The target is a signal transduction histidine kinase dimerisation/phosphoacceptor domain-containing protein from Bifidobacterium.

Target sequence: MHGNIASASHELKTLLAILYTRADLIEFRHKRDKSIDEPLNELRFDVDRMNMIISNLLDVVQADNPENTVNAAHDGVRGVIGKGKNATE

Starting minibinder sequence: LSSSIESFINTSSDPEERKLMRRRLRRNLEEASEGEEEAENEKSAEKLAQEVQDFLKDFRKKLDESKDIFSVLEDMKKEAKKYMKQMP

The two are predicted to dock like this:
């Protein structure tokens, strides 16, 4: 019940709009003969952060998927609970 | 999310630039919302997120490698707008 599929879509849309806007502003700054080195570095940082946010979103969605029992390798515990295939979720 | 927006806006210390950033971001979000919304299809949010992640990884690599950065930015803008229109 992580009912955040709509929230995830809104978050993705916002991130994409930020990227779009950043590129617009880099082009605008370039047309005014200003350096774009700093804004390009900021764009790289933005993309790296967005990739991390999306990875977290995908991790949440995949946690609801029973096919992911493999990563329940359980830090040295041999899956006493790792049989979560039938655990009601 | 409003915290991502504030982080974006706060990358500039120039008040006039911050006003421009807010105005353009708002316009781009509004345009994406008024297009053909979701009725297009029930693309799962998971599939969309995966497609967006693949796109961002490719774009990130091009930012480091490309000799024609403005062409890369233009292609990115087209793809970002395409994905924004697929989202509710």
């Amino acid at each position: 019940m992580h009912g955040n599929i709509a929230s995830a879509s809104h978050e993705l849309k916002t991130l994409l709009a930020i990227l779009y806007t950043r590129a617009d502003l880099i082009e605008f700054r370039h047309k005014r003969d200003k350096s774009i080195d700093e804004p390009l570095n900021e764009l790289r940082f933005d993309v790296d952060r967005m990739n991390m946010i999306i990875s977290n979103l995908l991790d949440v969605v995949q946690a609801d998927n029973p096919e992911n029992t493999v990563n329940a390798a359980h830090d040295g515990v041999r899956g006493v609970i790792g049989k979560g295939k039938n655990a009601t979720e | 999310l409003s915290s991502s927006i504030e982080s974006f806006i706060n990358t500039s210390s120039d008040p006039e630039e911050r006003k421009l950033m807010r105005r353009r971001l708002r316009r781009n979000l509004e345009e994406a919302s008024e297009g053909e919304e979701e009725a297009e299809n029930e693309k799962s949010a998971e599939k969309l997120a995966q497609e967006v992640q693949d796109f961002l990884k490719d774009f990130r690599k091009k930012l480091d490698e490309s000799k024609d950065i403005f062409s890369v930015l233009e292609d990115m803008k087209k793809e970002a707008k395409k994905y924004m229109k697929q989202m509710p």

All structures and changes in binding described here are computed, not measured.

The first variant carries L56->V in the binder's third helix, where the leucine rests against target L19. Under this mutation, the predicted affinity does not move. The valine meets target M50 and N51 instead, and binder Q53 and K57 also reach N51, while binder A49 leaves target L58. The contacts appear to be traded evenly, and the starting design remains the incumbent.

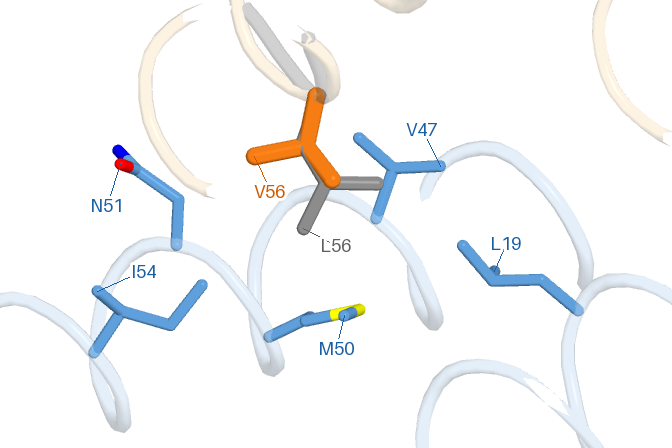
L56->V beside target L19, M50 and N51, with the old side chain in gray, the new one in orange and target residues in blue. The close-ups each come from a single predicted structure, whose polar contacts are dashed; a bond that most other predictions lack is treated as absent in the text.

E46->K reverses a charge in the same helix, at a residue touching target V61. By the model's reckoning, the variant is as good a binder as the incumbent. Lysine touches V61 too, so the contact probably depends little on charge. E46 stays.

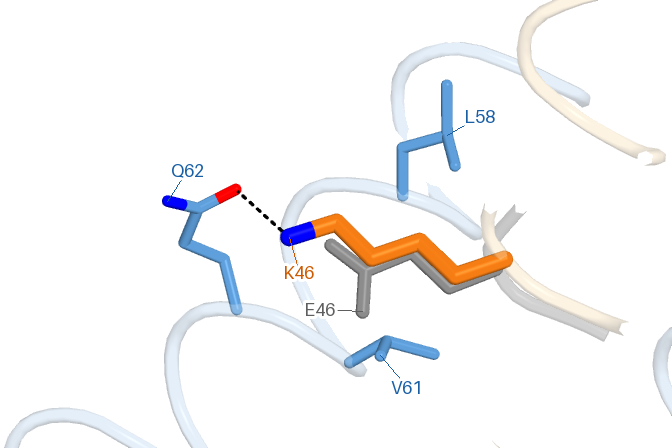
E46->K with target L58, V61 and Q62.

S7->R lengthens a first-helix residue that only grazes target R49. Modelled in complex with the target, this variant seems no different as a binder. The arginine lies against target F45 and R49, and binder S4 gains a hydrogen bond to R49. Repulsion between the arginines may cancel these gains. The mutation is dropped.

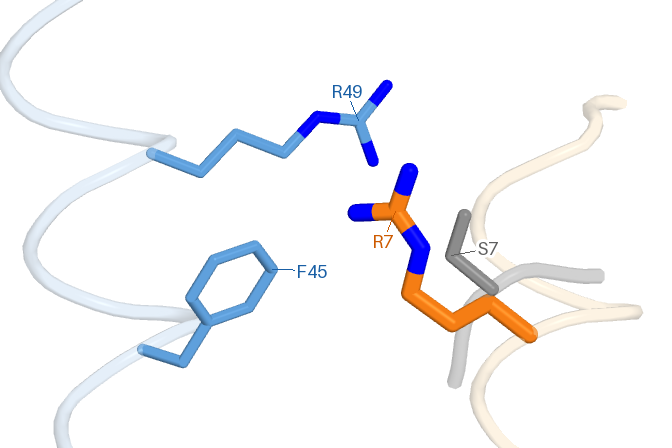
S7->R with target F45 and R49.

N28->I, in the second helix, replaces an asparagine that hydrogen-bonds to target T21. Set against the incumbent, the variant shows superior predicted binding. The isoleucine gives up that bond and settles against target A17 and Y20. Elsewhere, binder E17 gains target L25 and binder L56 gains target M50, while binder L20, V52 and L63 lose some packing. A compact hydrophobic side chain probably suits the methyl group and aromatic ring here better than an amide does. This variant becomes the incumbent.

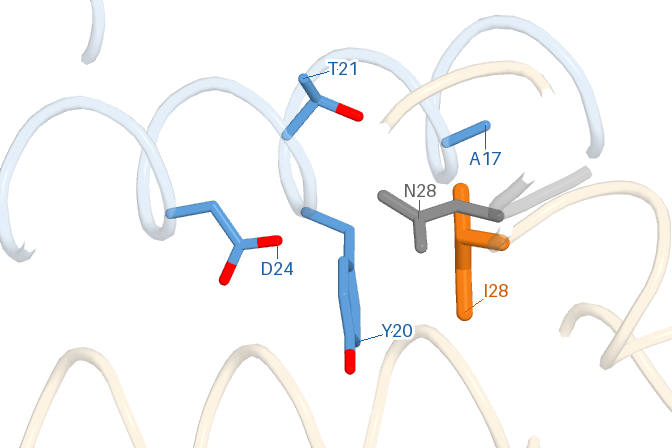
N28->I with target A17, Y20, T21 and D24.

E17->V removes a second-helix glutamate that touches target L25 and forms a salt bridge with target R29. Swapping in valine is expected to leave an equally good binder. It makes only glancing contact with target R22, and the first helix repositions. Binder F8 leaves target T21 and R22 for L15, binder T11 loses its hydrogen bond to R22, and binder S7 bonds to target R49. The salt bridge seems dispensable, perhaps because the new contacts compensate. E17 is retained.

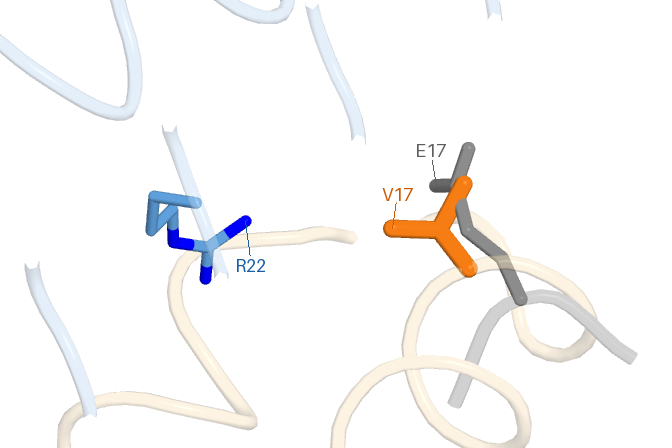
E17->V with target R22, the old binder superimposed on the new pose.

L1->S changes the binder's N-terminal residue, which leans on target H10. Bearing this substitution, the binder is predicted to bind more strongly. The backbone of S1 now hydrogen-bonds to target E11, and binder S4 bonds to E11 as well. A small polar residue may let the start of the helix settle beside this carboxylate. The new incumbent carries both L1->S and N28->I.

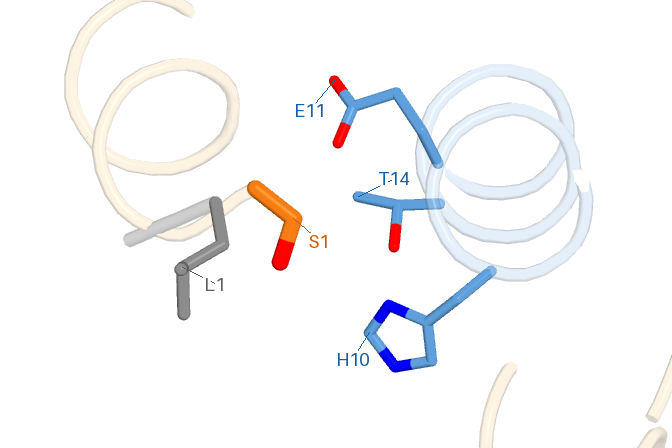
L1->S with target H10, E11 and T14.

E17->D shortens the binder glutamate that contacts target L25 and R29, while keeping its charge. Under this mutation, computed affinity moves downward. Aspartate keeps the salt bridge to R29 but loses L25 and sits near the negative charge of target E42. Binder F8 and T11 are displaced much as they were with valine. Since valine was tolerated, albeit in the previous incumbent, the repulsion is a likelier cause than the displacement alone. E17 stays.

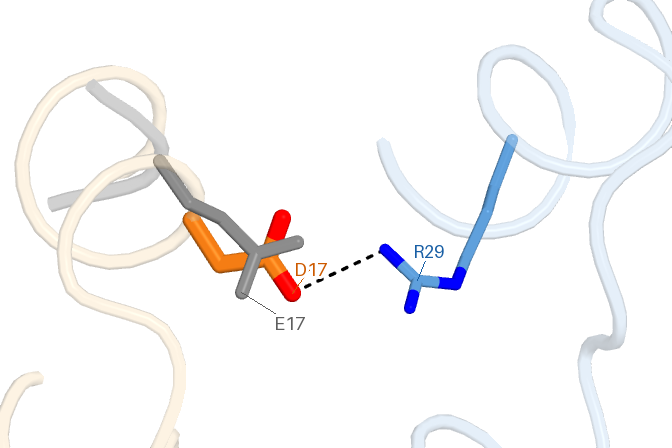
E17->D with target R29, the old binder superimposed on the new pose.

E46->K is now tried on the current incumbent, where the glutamate still touches target V61. The model rates the two designs as equally good binders. This time lysine only brushes target M1 and L58, while binder Q50 gains L58 and binder V52 loses target I54. Neither charge appears to have an advantage here, and the mutation is set aside.

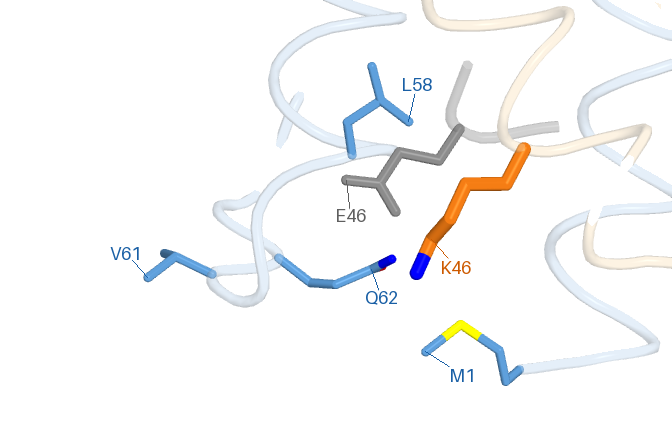
E46->K with target M1, L58, V61 and Q62.

I28->F puts an aromatic ring where the binder's isoleucine meets target A17 and Y20. In the modelled complex, the variant appears to be a weaker binder. Phenylalanine keeps both neighbors and adds target L16, and binder D14 forms a salt bridge with target K34. However, binder S1 and S4 lose their bonds to target E11, and binder L56 leaves target M50. The ring may be too bulky to fit without disturbing the rest of the interface. I28 stays.

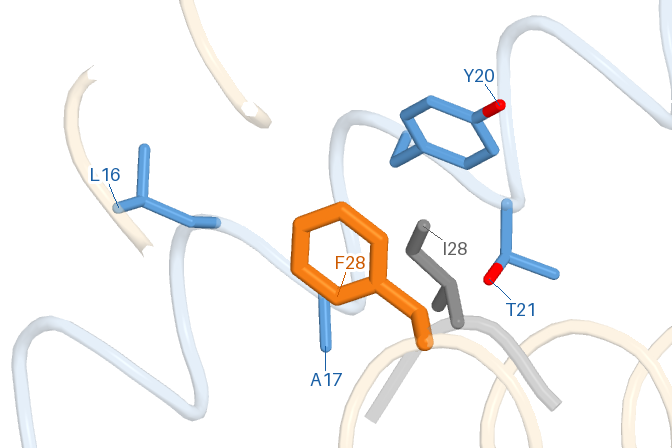
I28->F with target L16, A17, Y20 and T21.

K81->M alters a fourth-helix lysine that scarcely reaches target Y20. Compared with the incumbent, the variant's predicted binding is indistinguishable. Methionine makes fuller contact with the ring, but the position may be too peripheral for that to matter. It is not kept.

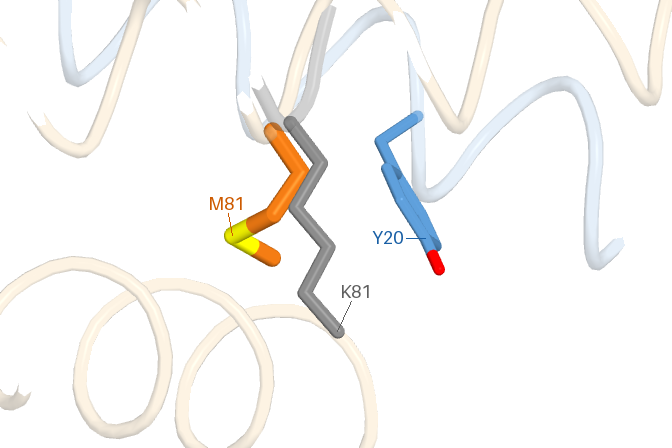
K81->M with target Y20.

F70->Y adds a hydroxyl to a fourth-helix ring lying against target E27, H30 and I36. The swap should, by the model's estimate, leave binding as strong as before. Tyrosine still touches H30 and I36 and adds a hydrogen bond to H30, but loses E27. The exchange looks even, and F70 remains.

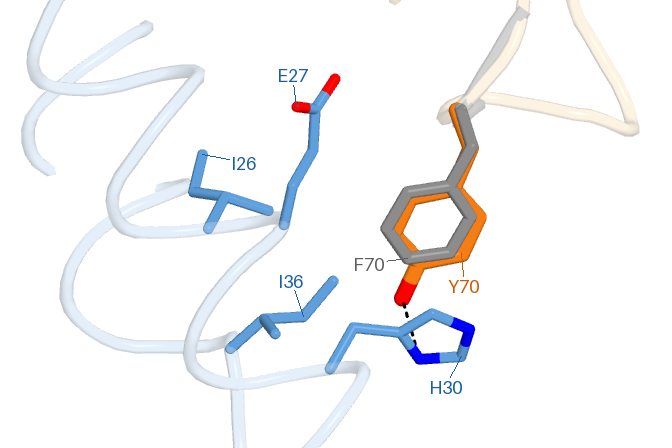
F70->Y with target I26, E27, H30 and I36.

S4->N replaces the first-helix serine that hydrogen-bonds to target E11. With asparagine here, the binder's predicted binding strength is unchanged. The amide preserves the bond and also touches target L15, suggesting that either small donor serves. The incumbent keeps S4.

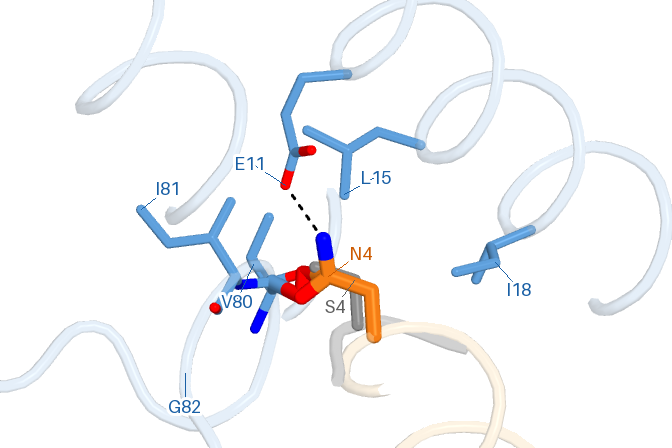
S4->N with target E11, L15 and I18.

K77->Q neutralizes a fourth-helix lysine that lies along target Y20 and A23 and forms salt bridges with target D24 and E27. Under this mutation, modelled affinity holds steady. Glutamine keeps the packing and hydrogen-bonds to D24 and the backbone of Y20, which plausibly makes up for the salt bridges. Binder S1 loses its bond to target E11 at no evident net cost, so that bond alone may not explain the benefit of L1->S. K77 stays.

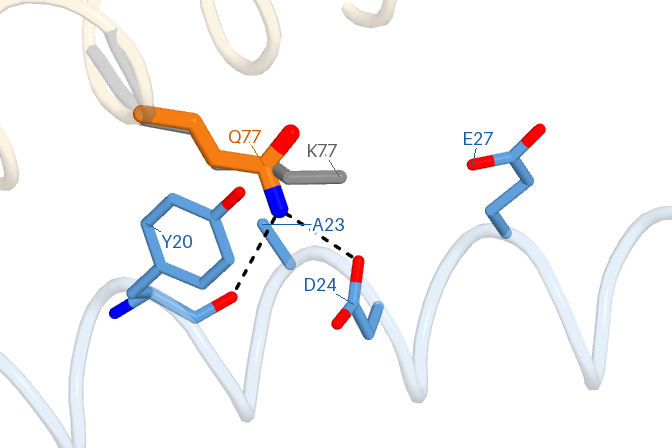
K77->Q with target Y20, A23, D24 and E27.

L20->M changes a second-helix leucine in contact with target F28. By the model's reckoning, this variant matches the incumbent as a binder. Methionine spans target L25 and F28, and binder D14 pairs with target K34, but binder S1, T11 and E46 lose contacts. Either hydrophobic side chain seems adequate, and L20 is retained.

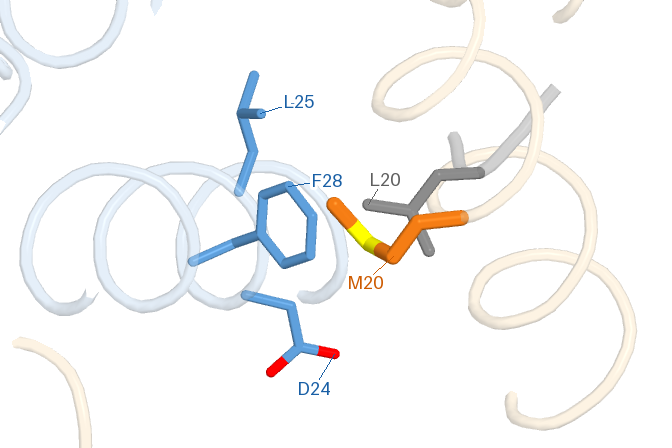
L20->M with target D24, L25 and F28.

I5->Q puts a polar side chain in the first helix, where isoleucine sits against target T14. Modelled with the target, the variant looks like a weaker binder. Glutamine still touches T14, but binder F8 slides from target T21 and R22 toward L15, and binder T11 loses its bond to R22. E17->V produced a similar shift without penalty, so the loss of a branched nonpolar side chain may matter more than the movement. I5 stays.

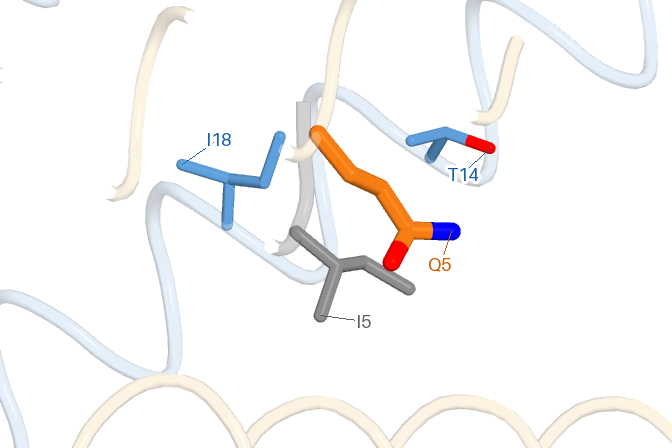
I5->Q with target T14 and I18.

L25->I rearranges the branching of a second-helix residue that meets target A17 and I18. Set against the incumbent, it cannot be told apart in predicted binding. Isoleucine keeps both contacts and adds target T21, with scattered gains and losses elsewhere. This patch apparently accepts either shape, and the mutation is not carried forward.

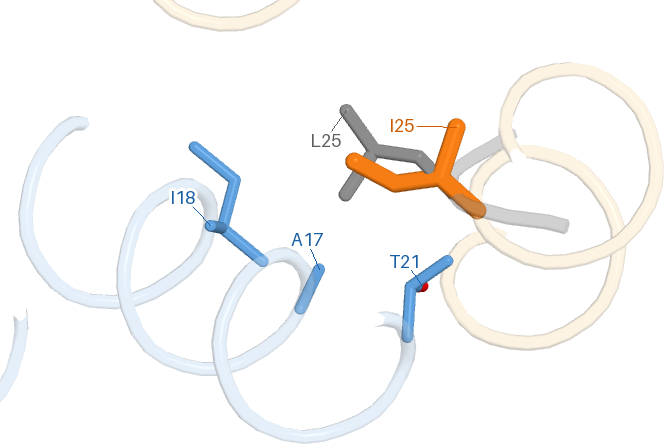
L25->I with target A17, I18 and T21.

A45->S adds a hydroxyl to a third-helix residue that lightly brushes target I5 and S9. Swapping it in is predicted to give an equally strong binder. Serine sits more closely against target I5 but makes no hydrogen bond to the target, so the hydroxyl probably offers little. A45 remains.

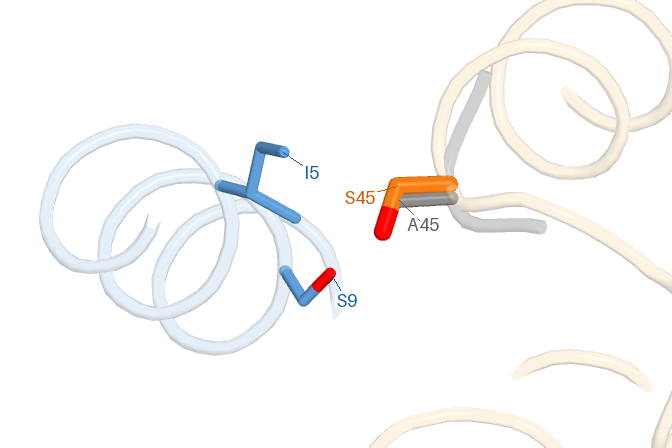
A45->S with target I5 and S9.

M21->S shortens a second-helix residue that lies against target L25. Bearing this substitution, the binder is expected to bind less strongly. Serine hardly reaches target T21 or L25. The first helix also shifts, with binder F8 leaving target T21 and touching D46, and binder S1 and S4 releasing target E11. Methionine probably supplies nonpolar bulk that covers target L25 and supports the neighboring helix. M21 stays.

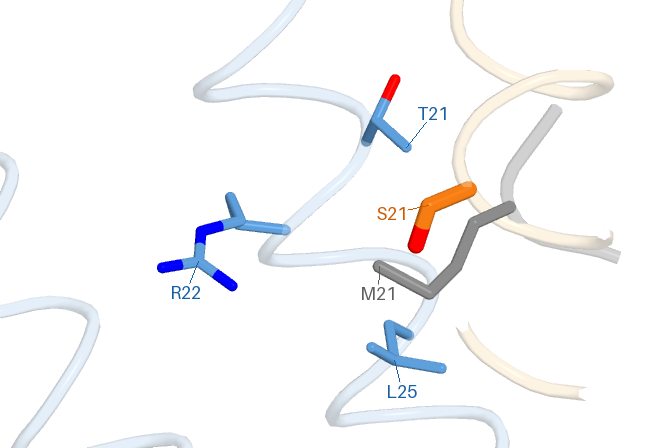
M21->S with target T21, R22 and L25.

I5->H places an imidazole ring where the binder's isoleucine contacts target T14. Under this mutation, predicted affinity moves sharply downward. Histidine still touches T14, but binder F8 again leaves target T21 and R22 for L15, and binder S1 loses its bond to target E11. Together with the glutamine result, this suggests that the site prefers an aliphatic side chain. A rigid polar ring may fit especially poorly, though the contacts do not explain the size of the drop. The mutation is discarded.

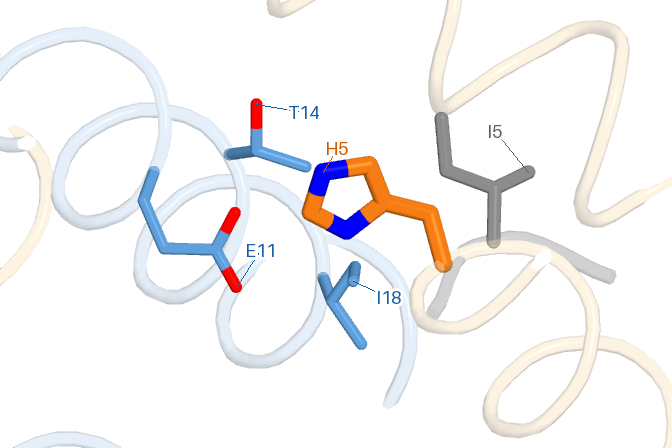
I5->H with target E11, T14 and I18, the old binder superimposed on the new pose.

The best design overall combines N28->I and L1->S. It is predicted to bind far better than the starting design, and its interface is modelled with confidence.

Final sequence: SSSSIESFINTSSDPEERKLMRRRLRRILEEASEGEEEAENEKSAEKLAQEVQDFLKDFRKKLDESKDIFSVLEDMKKEAKKYMKQMP

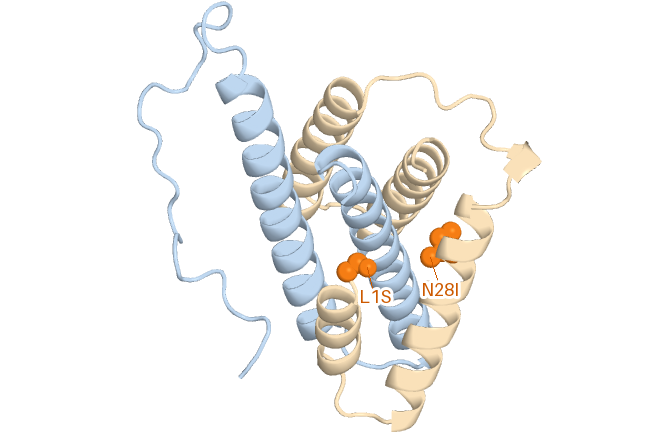
The final complex, with the target in pale blue, the binder in pale orange and the side chains that differ from the start as orange spheres.

The predictions favor a binder that covers the target's helical surface from T14 to L25 with well-fitted nonpolar side chains. The clearest preferences are isoleucine at binder position 5 against target T14, methionine at 21 against target L25, and isoleucine at 28 against target A17 and Y20. Near target E11, they favor serine over leucine at binder position 1, and accept serine or asparagine as a hydrogen-bond donor at 4.

Other parts of the modelled interface go untested by mutation. Binder F8 lies against target I18, T21 and R22, and binder F59, L63 and I69 cover target L40, L43 and V47. Binder L73, M76, M84 and M87 follow the target from L12 to I26, and binder R60 pairs with target D48.

Similar hydrophobic residues appear interchangeable at binder positions 20, 25, 56 and 70. Removing the salt bridges at 17 or 77 can be tolerated, while added contact at 7, 45 or 81 brings no predicted gain. The predictions argue against glutamine and especially histidine at binder position 5, a small polar residue at 21, a bulky ring at 28, and an aspartate at 17 that brings its charge close to target E42.